Target, a PadR family transcriptional regulator from an unclassified Deinococcus (possibly one domain of it): MRPTNNILKVLAILSRTPDANHYPLQLSKEAKVNIGTVYALLDRLEQGKYVSSALEDIDPKQAGRPQRRYYHISKEGRAYLNEHVGELRQMFSEVAYA

Starting antibody Fv: VH: EVKLQESGPGLVAPSQSLSITCTVSGFSLTSYGVNWVRQPPGKGLEWLGMIGSSGKTAYNSALKSRLSISKDNSKSQVFLKMNSLQTDDTARYYCARVIKFFGEDDREYWGQGTSVTVSS VL: DIELTQSPASLAVSLGQRATISCRASKSVIFHGFDILFWYQQKPGQPPKLLIYLADFHASGVPDRFWGSGSGTDFTLNIHPVEEEDAATYYCQHFYNKRFTFGAGTKLEIK

Backbone model:
Amino acid sequence: MRPTNNILKVLAILSRTPDANHYPLQLSKEAKVNIGTVYALLDRLEQGKYVSSALEDIDPKQAGRPQRRYYHISKEGRAYLNEHVGELRQMFSEVAYA
Amino acid sequence: EVKLQESGPGLVAPSQSLSITCTVSGFSLTSYGVNWVRQPPGKGLEWLGMIGSSGKTAYNSALKSRLSISKDNSKSQVFLKMNSLQTDDTARYYCARVIKFFGEDDREYWGQGTSVTVSS
Amino acid sequence: DIELTQSPASLAVSLGQRATISCRASKSVIFHGFDILFWYQQKPGQPPKLLIYLADFHASGVPDRFWGSGSGTDFTLNIHPVEEEDAATYYCQHFYNKRFTFGAGTKLEIK
């Protein structure tokens, strides 16, 4: 999967709290990425196994709203993020690996 | 709380050397690099150089023959030395902690800067 | 070395309107799929403050009304809605070949 800034923004947010449930609207707000783009990115990431998703464990009638789909970064997603940002972090913290 | 503070001589004669100390607290110099930036009065920002967590350095190519950056990890101090000062080296000199991208805290921390005037 | 050209040199924008500041690099600033381009805000008497890193990522604590866009050589910083506290000089900065370079700055005034 070719990295784009929007993909890396979403993965970075997921990676900061890997055990928390992440929702598309919350990701859209935090990443400052259009909600339609977020849905498209999450679908692509899930197809590549970089994230996983599930529906909330709620009763929609009791909660008064539909179940929402939430997302977690996978091991593959963390490895992808580290591959593309690790060299960048090292370049800026260590001076000079060109 | 992350802090950086520059301390320098204030006034320096032309042709002399400048030494500025950046004292840091709230983080380790073995974990973060430090940038040096200057700003002449009423003018823009100019990057001078950087020292990394490992102690490796990089310099502005136009100034590198006159610059030396070093540090003492145990004292939490970074040192800037510049030789052969001229009046156009008059500026406010800043140190700043290098960002770690996508970390828990994605902000840069800057000192308030120290003013240096090169005048006879 | 890469040159950064900021435009305009200054602009005046009414409260609530949109400010757009341009930064053009003489060569592409892409490294490993990232645009190595930063935006800073500096108010008089203060050190610079990082707003945007890697072209369009927000630094911690930066309001949503600031956002970066662009890739390769052409970048913008947008401010909408403009607020009174946004009066400042804005700098772009890049990293290339182990060196950082700042743009000349753009002064934003609130009219």

The site spanned a helix bearing N5, L8, K9 and A12, a helical stretch from V85 to F92, and the loop from S93 to A96, with K32 in another loop. Hydrophobic side chains from both antibody chains gathered around L88 and F92, while CDR-L2 faced K9 and CDR-H2 faced E94 and V95.

Antibody residues carry H: (heavy) or L: (light) and are numbered sequentially along each chain; target residues have no prefix. All structures and binding effects were computed, and none was measured.

## Variant 1

L:F57→Y left predicted binding about the same. The CDR-L2 ring still lay against N5 and K9, and tyrosine added a hydrogen bond to the N5 backbone but lost contact with L8. Gain and loss may have cancelled, and the edit was not kept.

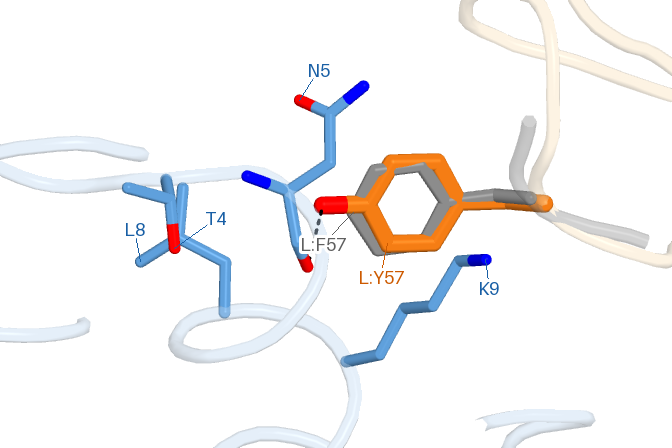
L:F57→Y near N5, L8 and K9, with the old side chain gray, the new one orange and target residues blue. Dashes in these pictures mark polar contacts in a single prediction; the text follows the consensus of the predictions, so the two can differ.

## Variant 2

L:I36→E/L:D56→A was predicted to weaken binding. No reliable pose emerged, but L:I36 had rested on F92 and L:D56 had formed a salt bridge with K9. Placing a charge beside an aromatic ring and removing an ion pair could each have been costly.

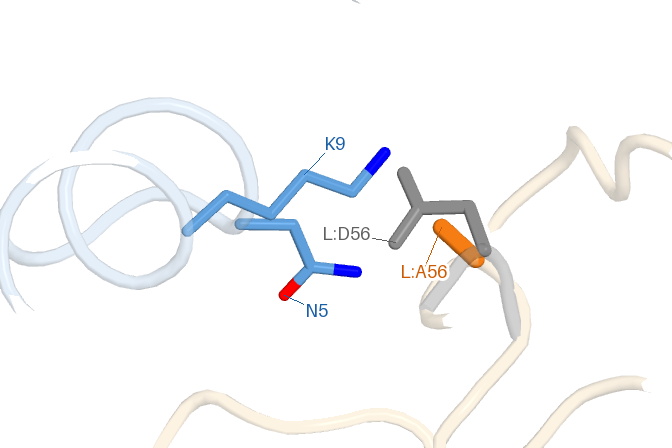
L:D56→A near N5 and K9, laid onto the earlier design's pose.

## Variant 3

With L:F34→I, the modelled interaction got stronger, giving a new best design so far. In CDR-L1, phenylalanine had touched L8 and L88, whereas isoleucine lay against T4, N5 and L8. L:L54 also lost contact with L88. The smaller, branched side chain probably fitted the start of the target's first helix more closely.

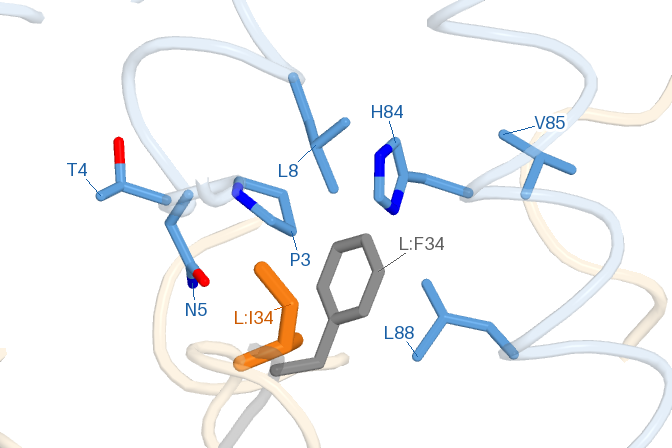
L:F34→I with T4, N5, L8 and L88.

## Variant 4

H:I51→V/H:F102→Y/L:F31→R/L:F95→E was a poorer predicted binder. Its placement was uncertain. H:I51 had only grazed V95, but H:F102 had covered L8, A12 and V85, L:F31 had touched M91, and L:F95 both M91 and F92. Bringing a hydroxyl and charges to these nonpolar surfaces was a plausible cause.

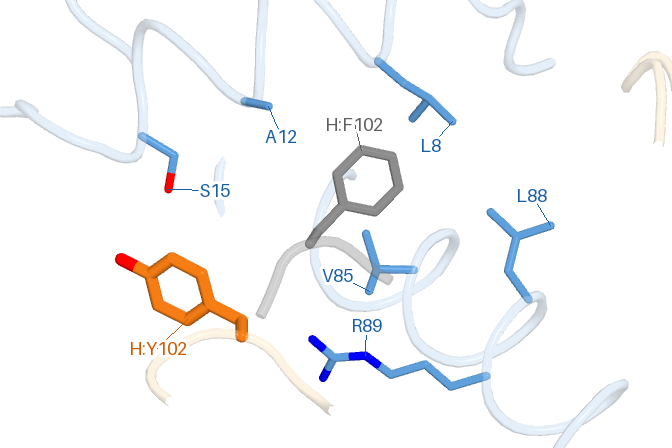
H:F102→Y near L8, A12, V85 and R89, overlaid on the earlier pose.

## Variant 5

H:V98→I/L:F57→E/L:H58→Y was predicted to impair binding severely. The old side chains had met F92, N5 and K9, and K32, respectively. Glutamate might have paired with K9, but it gave up the ring's broad packing surface. Without a dependable pose, the loss could not be traced to one edit.

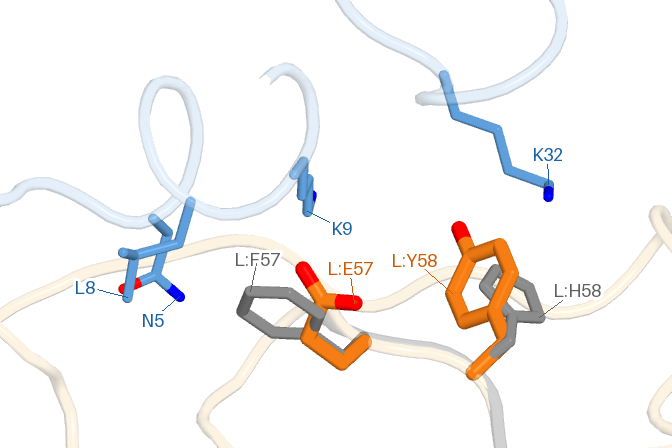
L:F57→E/L:H58→Y near N5, K9 and K32, placed on the earlier pose.

## Variant 6

H:S53→I/H:F101→V was predicted to strengthen binding, and both edits were carried forward. H:S53 by then had no stable contact, whereas H:I53 made a backbone-to-backbone hydrogen bond with S93. In CDR-H3, H:V101 gave up L88 but kept F92 and the backbone hydrogen bond to R89.

Elsewhere, L:I34 reached P3, and L:L54 gained contact with F92 as L:F100 lost it. The smaller side chain may have let the interface resettle, though neither edit was tested alone.

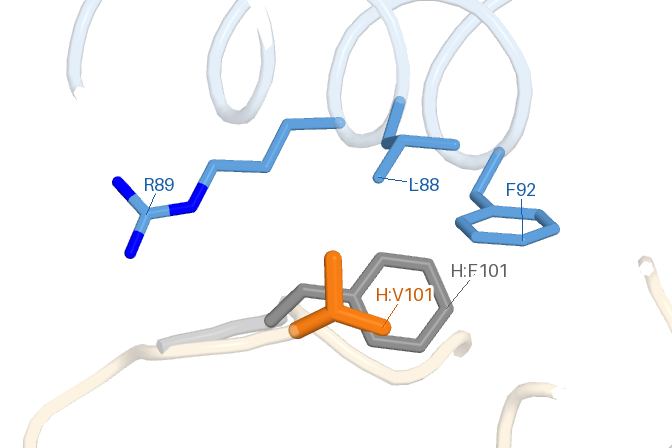
H:F101→V with L88, R89 and F92.

## Variant 7

The modelled interaction got much weaker with H:T57→I/H:F102→W. Position H:57 stayed at the fringe near V95. Tryptophan added A12 and L88 to the L8 and V85 contacts of H:F102, but L:I34 lost P3 and T4, and H:K100 lost R89. The bulkier ring may have displaced its neighbours.

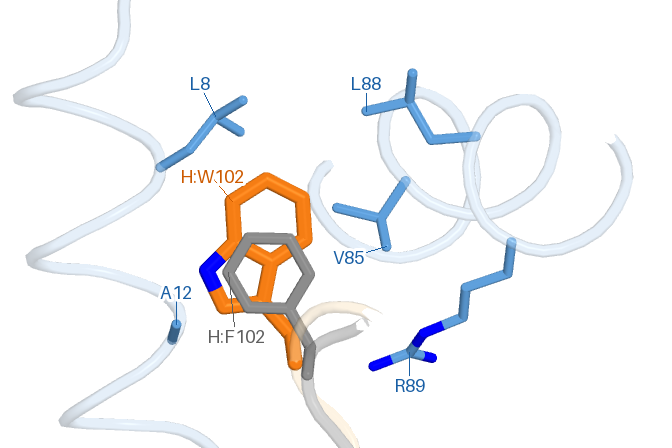
H:F102→W with L8, A12, V85, L88 and R89.

## Variant 8

H:G33→K/H:F102→Y/L:D56→H/L:K98→W was a far poorer predicted binder, and could not be placed reliably. Lysine added bulk where H:G33 had skimmed S93, and tyrosine added polarity near L8 and V85. Histidine removed the acid paired with K9, while tryptophan replaced a lysine lying along V95 and A96. Any of these could have contributed.

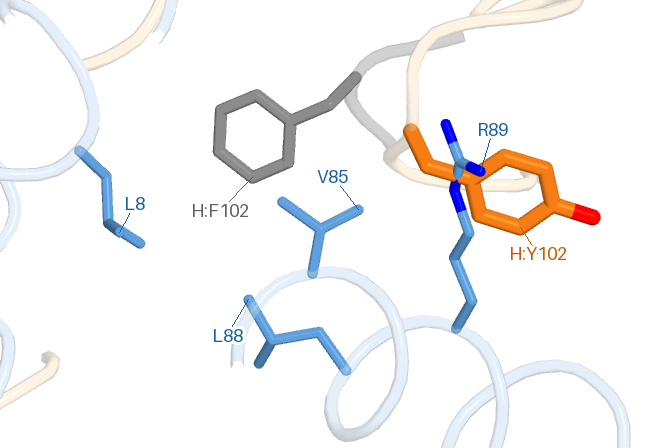
H:F102→Y near L8, V85 and R89, superposed on the earlier pose.

## Variant 9

H:K56→H/H:F102→P/L:F38→V/L:D56→I was predicted to weaken binding sharply. The new contacts were unresolved. H:K56 had lain on V95 and Y97, and L:F38 on F92. Proline has no backbone NH and restricts loop shape, which may have disrupted the backbone bond from H:102 to R89. Isoleucine could not replace the salt bridge to K9.

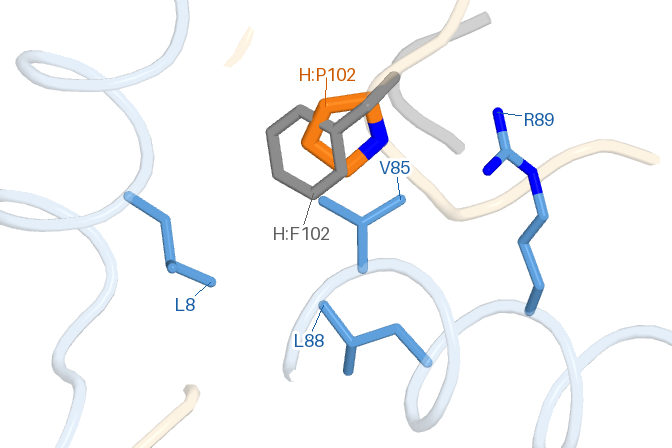
H:F102→P near L8, V85 and R89.

## Variant 10

For H:S54→R/H:T57→D/L:I34→F, the modelled interaction was much weaker. No trustworthy pose was found. H:S54 had hydrogen-bonded to E94, and H:T57 had hardly reached V95. Phenylalanine undid the favourable edit of variant 3 at a position now touching P3, T4, N5, L8 and L88, which probably explained part of the loss.

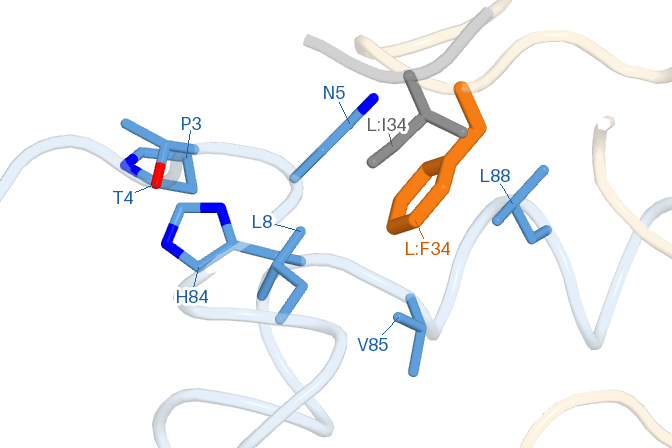
L:I34→F near P3, T4, N5, L8 and L88.

## Variant 11

H:G52→R/L:I34→Y was predicted to impair binding greatly. H:G52 had brushed the stretch from S93 to V95, where arginine may have lacked room, and tyrosine again put a ring in place of the branched L:I34. Crowding at either spot remained a guess, since the pose was uncertain.

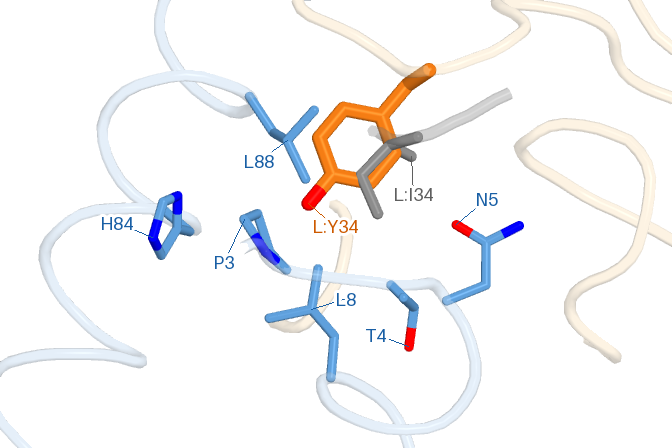
L:I34→Y near P3, T4, N5, L8 and L88.

## Variant 12

H:V98→L made a poorer predicted binder. Both side chains rested against F92 from CDR-H3, so the contacts did not explain the difference. Extra hydrophobic bulk here brought no predicted benefit.

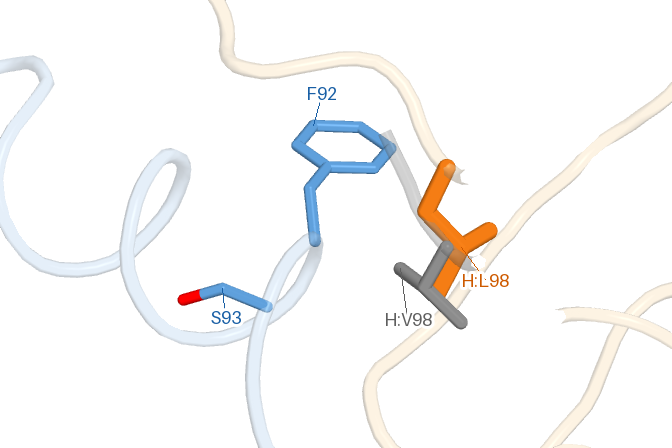
H:V98→L beside F92 and S93.

## Variant 13

H:K56→G/H:V98→N/H:K100→R/L:K98→N was predicted to improve binding and became the best design so far. H:N98 replaced packing on F92 with a hydrogen bond to its backbone, while H:I99 gained contact with that residue. L:N98 kept the V95 contact and the hydrogen bond to the A96 backbone.

H:G56 gave up most packing on V95 and Y97, and H:R100 lay against R89 despite their like charges. The new hydrogen bond may have outweighed these costs, but no edit was isolated.

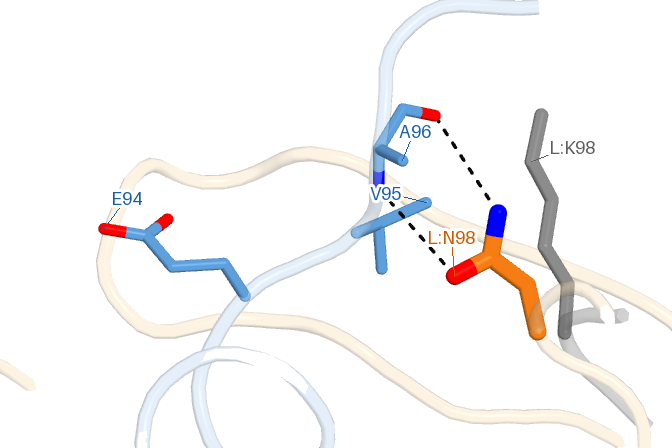
L:K98→N with E94, V95 and A96.

## Variant 14

H:M50→Y/L:F57→E/L:N98→K was a much poorer predicted binder, with no dependable pose. Tyrosine put a rigid ring where flexible H:M50 had met V95, and glutamate again removed the ring against N5 and K9. Lysine at L:98 had been accommodated earlier, making the other edits likelier causes.

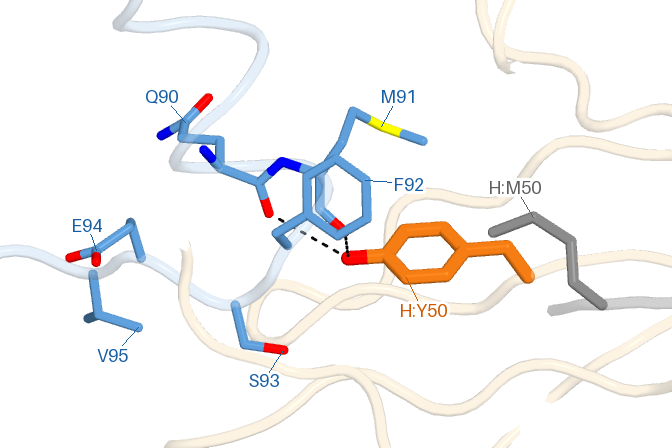
H:M50→Y near F92, S93, E94 and V95.

## Variant 15

The modelled interaction got weaker with H:I53→K/H:R100→N/H:V101→L/L:F57→L. H:K53 and L:L57 preserved their predecessors' contacts. H:N100 no longer touched R89, and H:L101 lay on L88 and R89 but left F92. L:I34 also lost T4 and N5. This lost packing may have outweighed gains elsewhere, including a backbone hydrogen bond from H:G103 to R16.

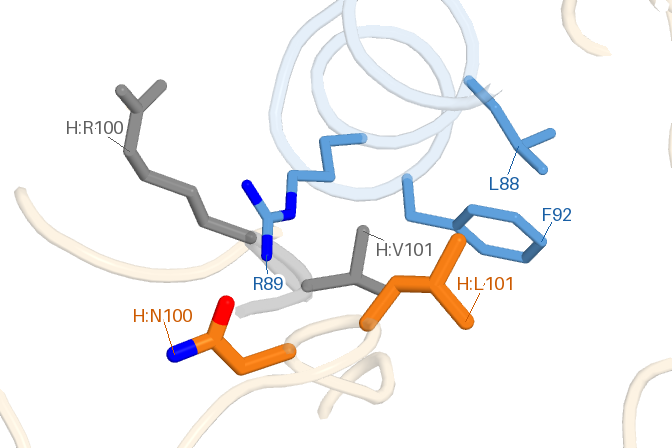
H:V101→L/H:R100→N with L88, R89 and F92.

## Variant 16

L:D56→P was predicted to weaken binding greatly. Proline still touched N5 and K9, but lost the hydrogen bond to the former and the salt bridge to the latter. New contacts between L:D35 and N5 did not compensate. This single edit suggested that CDR-L2 needed the acid, although proline's backbone constraint may also have mattered.

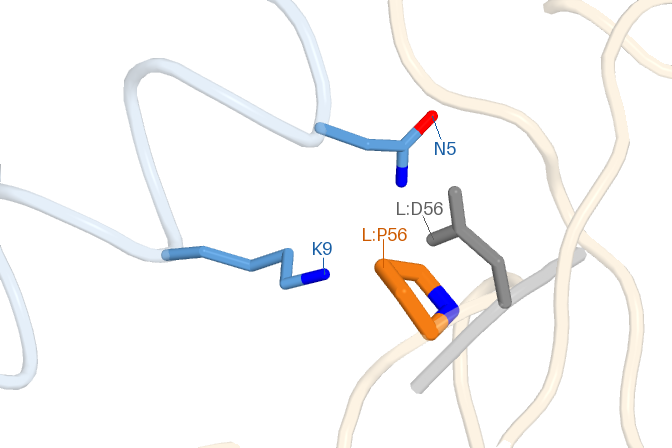
L:D56→P beside N5 and K9.

## Variant 17

H:G33→A/H:F102→L/L:H32→K was a better predicted binder, and all three edits were kept. The methyl group of H:A33 settled against S93. H:L102 let go of L8 but retained V85 and the backbone bond to R89. L:K32 turned a hydrogen bond with E87 into a salt bridge. Better charge pairing and a closer fit were plausible reasons, though their shares were unknown.

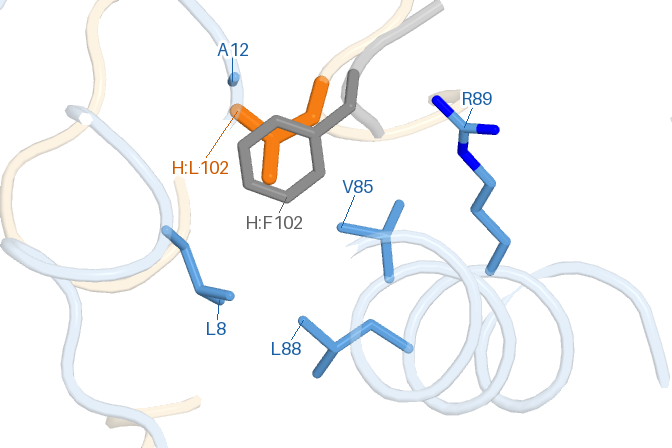
H:F102→L near L8, V85 and R89.

## Variant 18

With H:G56→S/L:I34→V/L:L54→Q/L:F57→M, the modelled interaction got far weaker. The pose was unresolved. H:G56 had been marginal, but valine shortened the side chain against L8 and L88, glutamine brought polarity to F92, and methionine removed the ring against N5 and K9. Several packing losses may have added up.

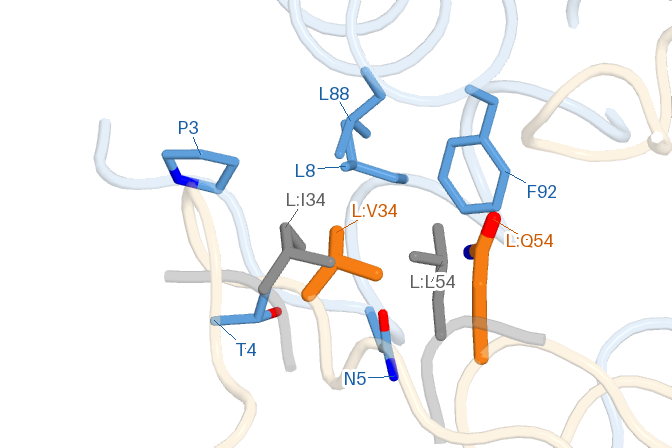
L:I34→V/L:L54→Q near N5, L8, L88 and F92.

## What the predictions favoured

The best design overall came from variant 17: VH: EVKLQESGPGLVAPSQSLSITCTVSGFSLTSYAVNWVRQPPGKGLEWLGMIGISGGTAYNSALKSRLSISKDNSKSQVFLKMNSLQTDDTARYYCARNIRVLGEDDREYWGQGTSVTVSS VL: DIELTQSPASLAVSLGQRATISCRASKSVIFKGIDILFWYQQKPGQPPKLLIYLADFHASGVPDRFWGSGSGTDFTLNIHPVEEEDAATYYCQHFYNNRFTFGAGTKLEIK

It combined the edits of variants 3, 6, 13 and 17 and was a far better predicted binder than the start, with a confidently modelled interface.

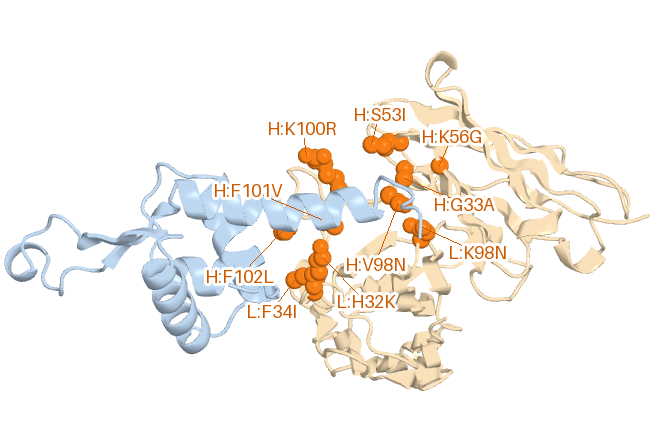
The final complex, with the target pale blue, the binder pale orange and side chains that differ from the start as orange spheres.

The predictions favoured a hydrophobic centre around M91 and F92, supplied by L:F31, L:I36, L:F38, L:L54, L:F95, L:F100 and H:V101. Around it they favoured complementary charges: L:D56 at K9, L:D64 at K32 and L:K32 at E87. Hydrogen bonds tied H:I53, H:N98 and L:N98 to the target backbone at S93, F92 and A96, and the backbone of H:V101 and H:L102 to R89.

Single edits gave the clearest guidance: isoleucine over phenylalanine at L:34, aspartate over proline at L:56, valine over leucine at H:98, and either phenylalanine or tyrosine at L:57. Combined edits pointed, less certainly, to modest aliphatic side chains at H:101 and H:102 and a small one at H:33. The predictions argued for avoiding charges against M91 and F92, loss of the acid facing K9, and added bulk at L:34 or H:102.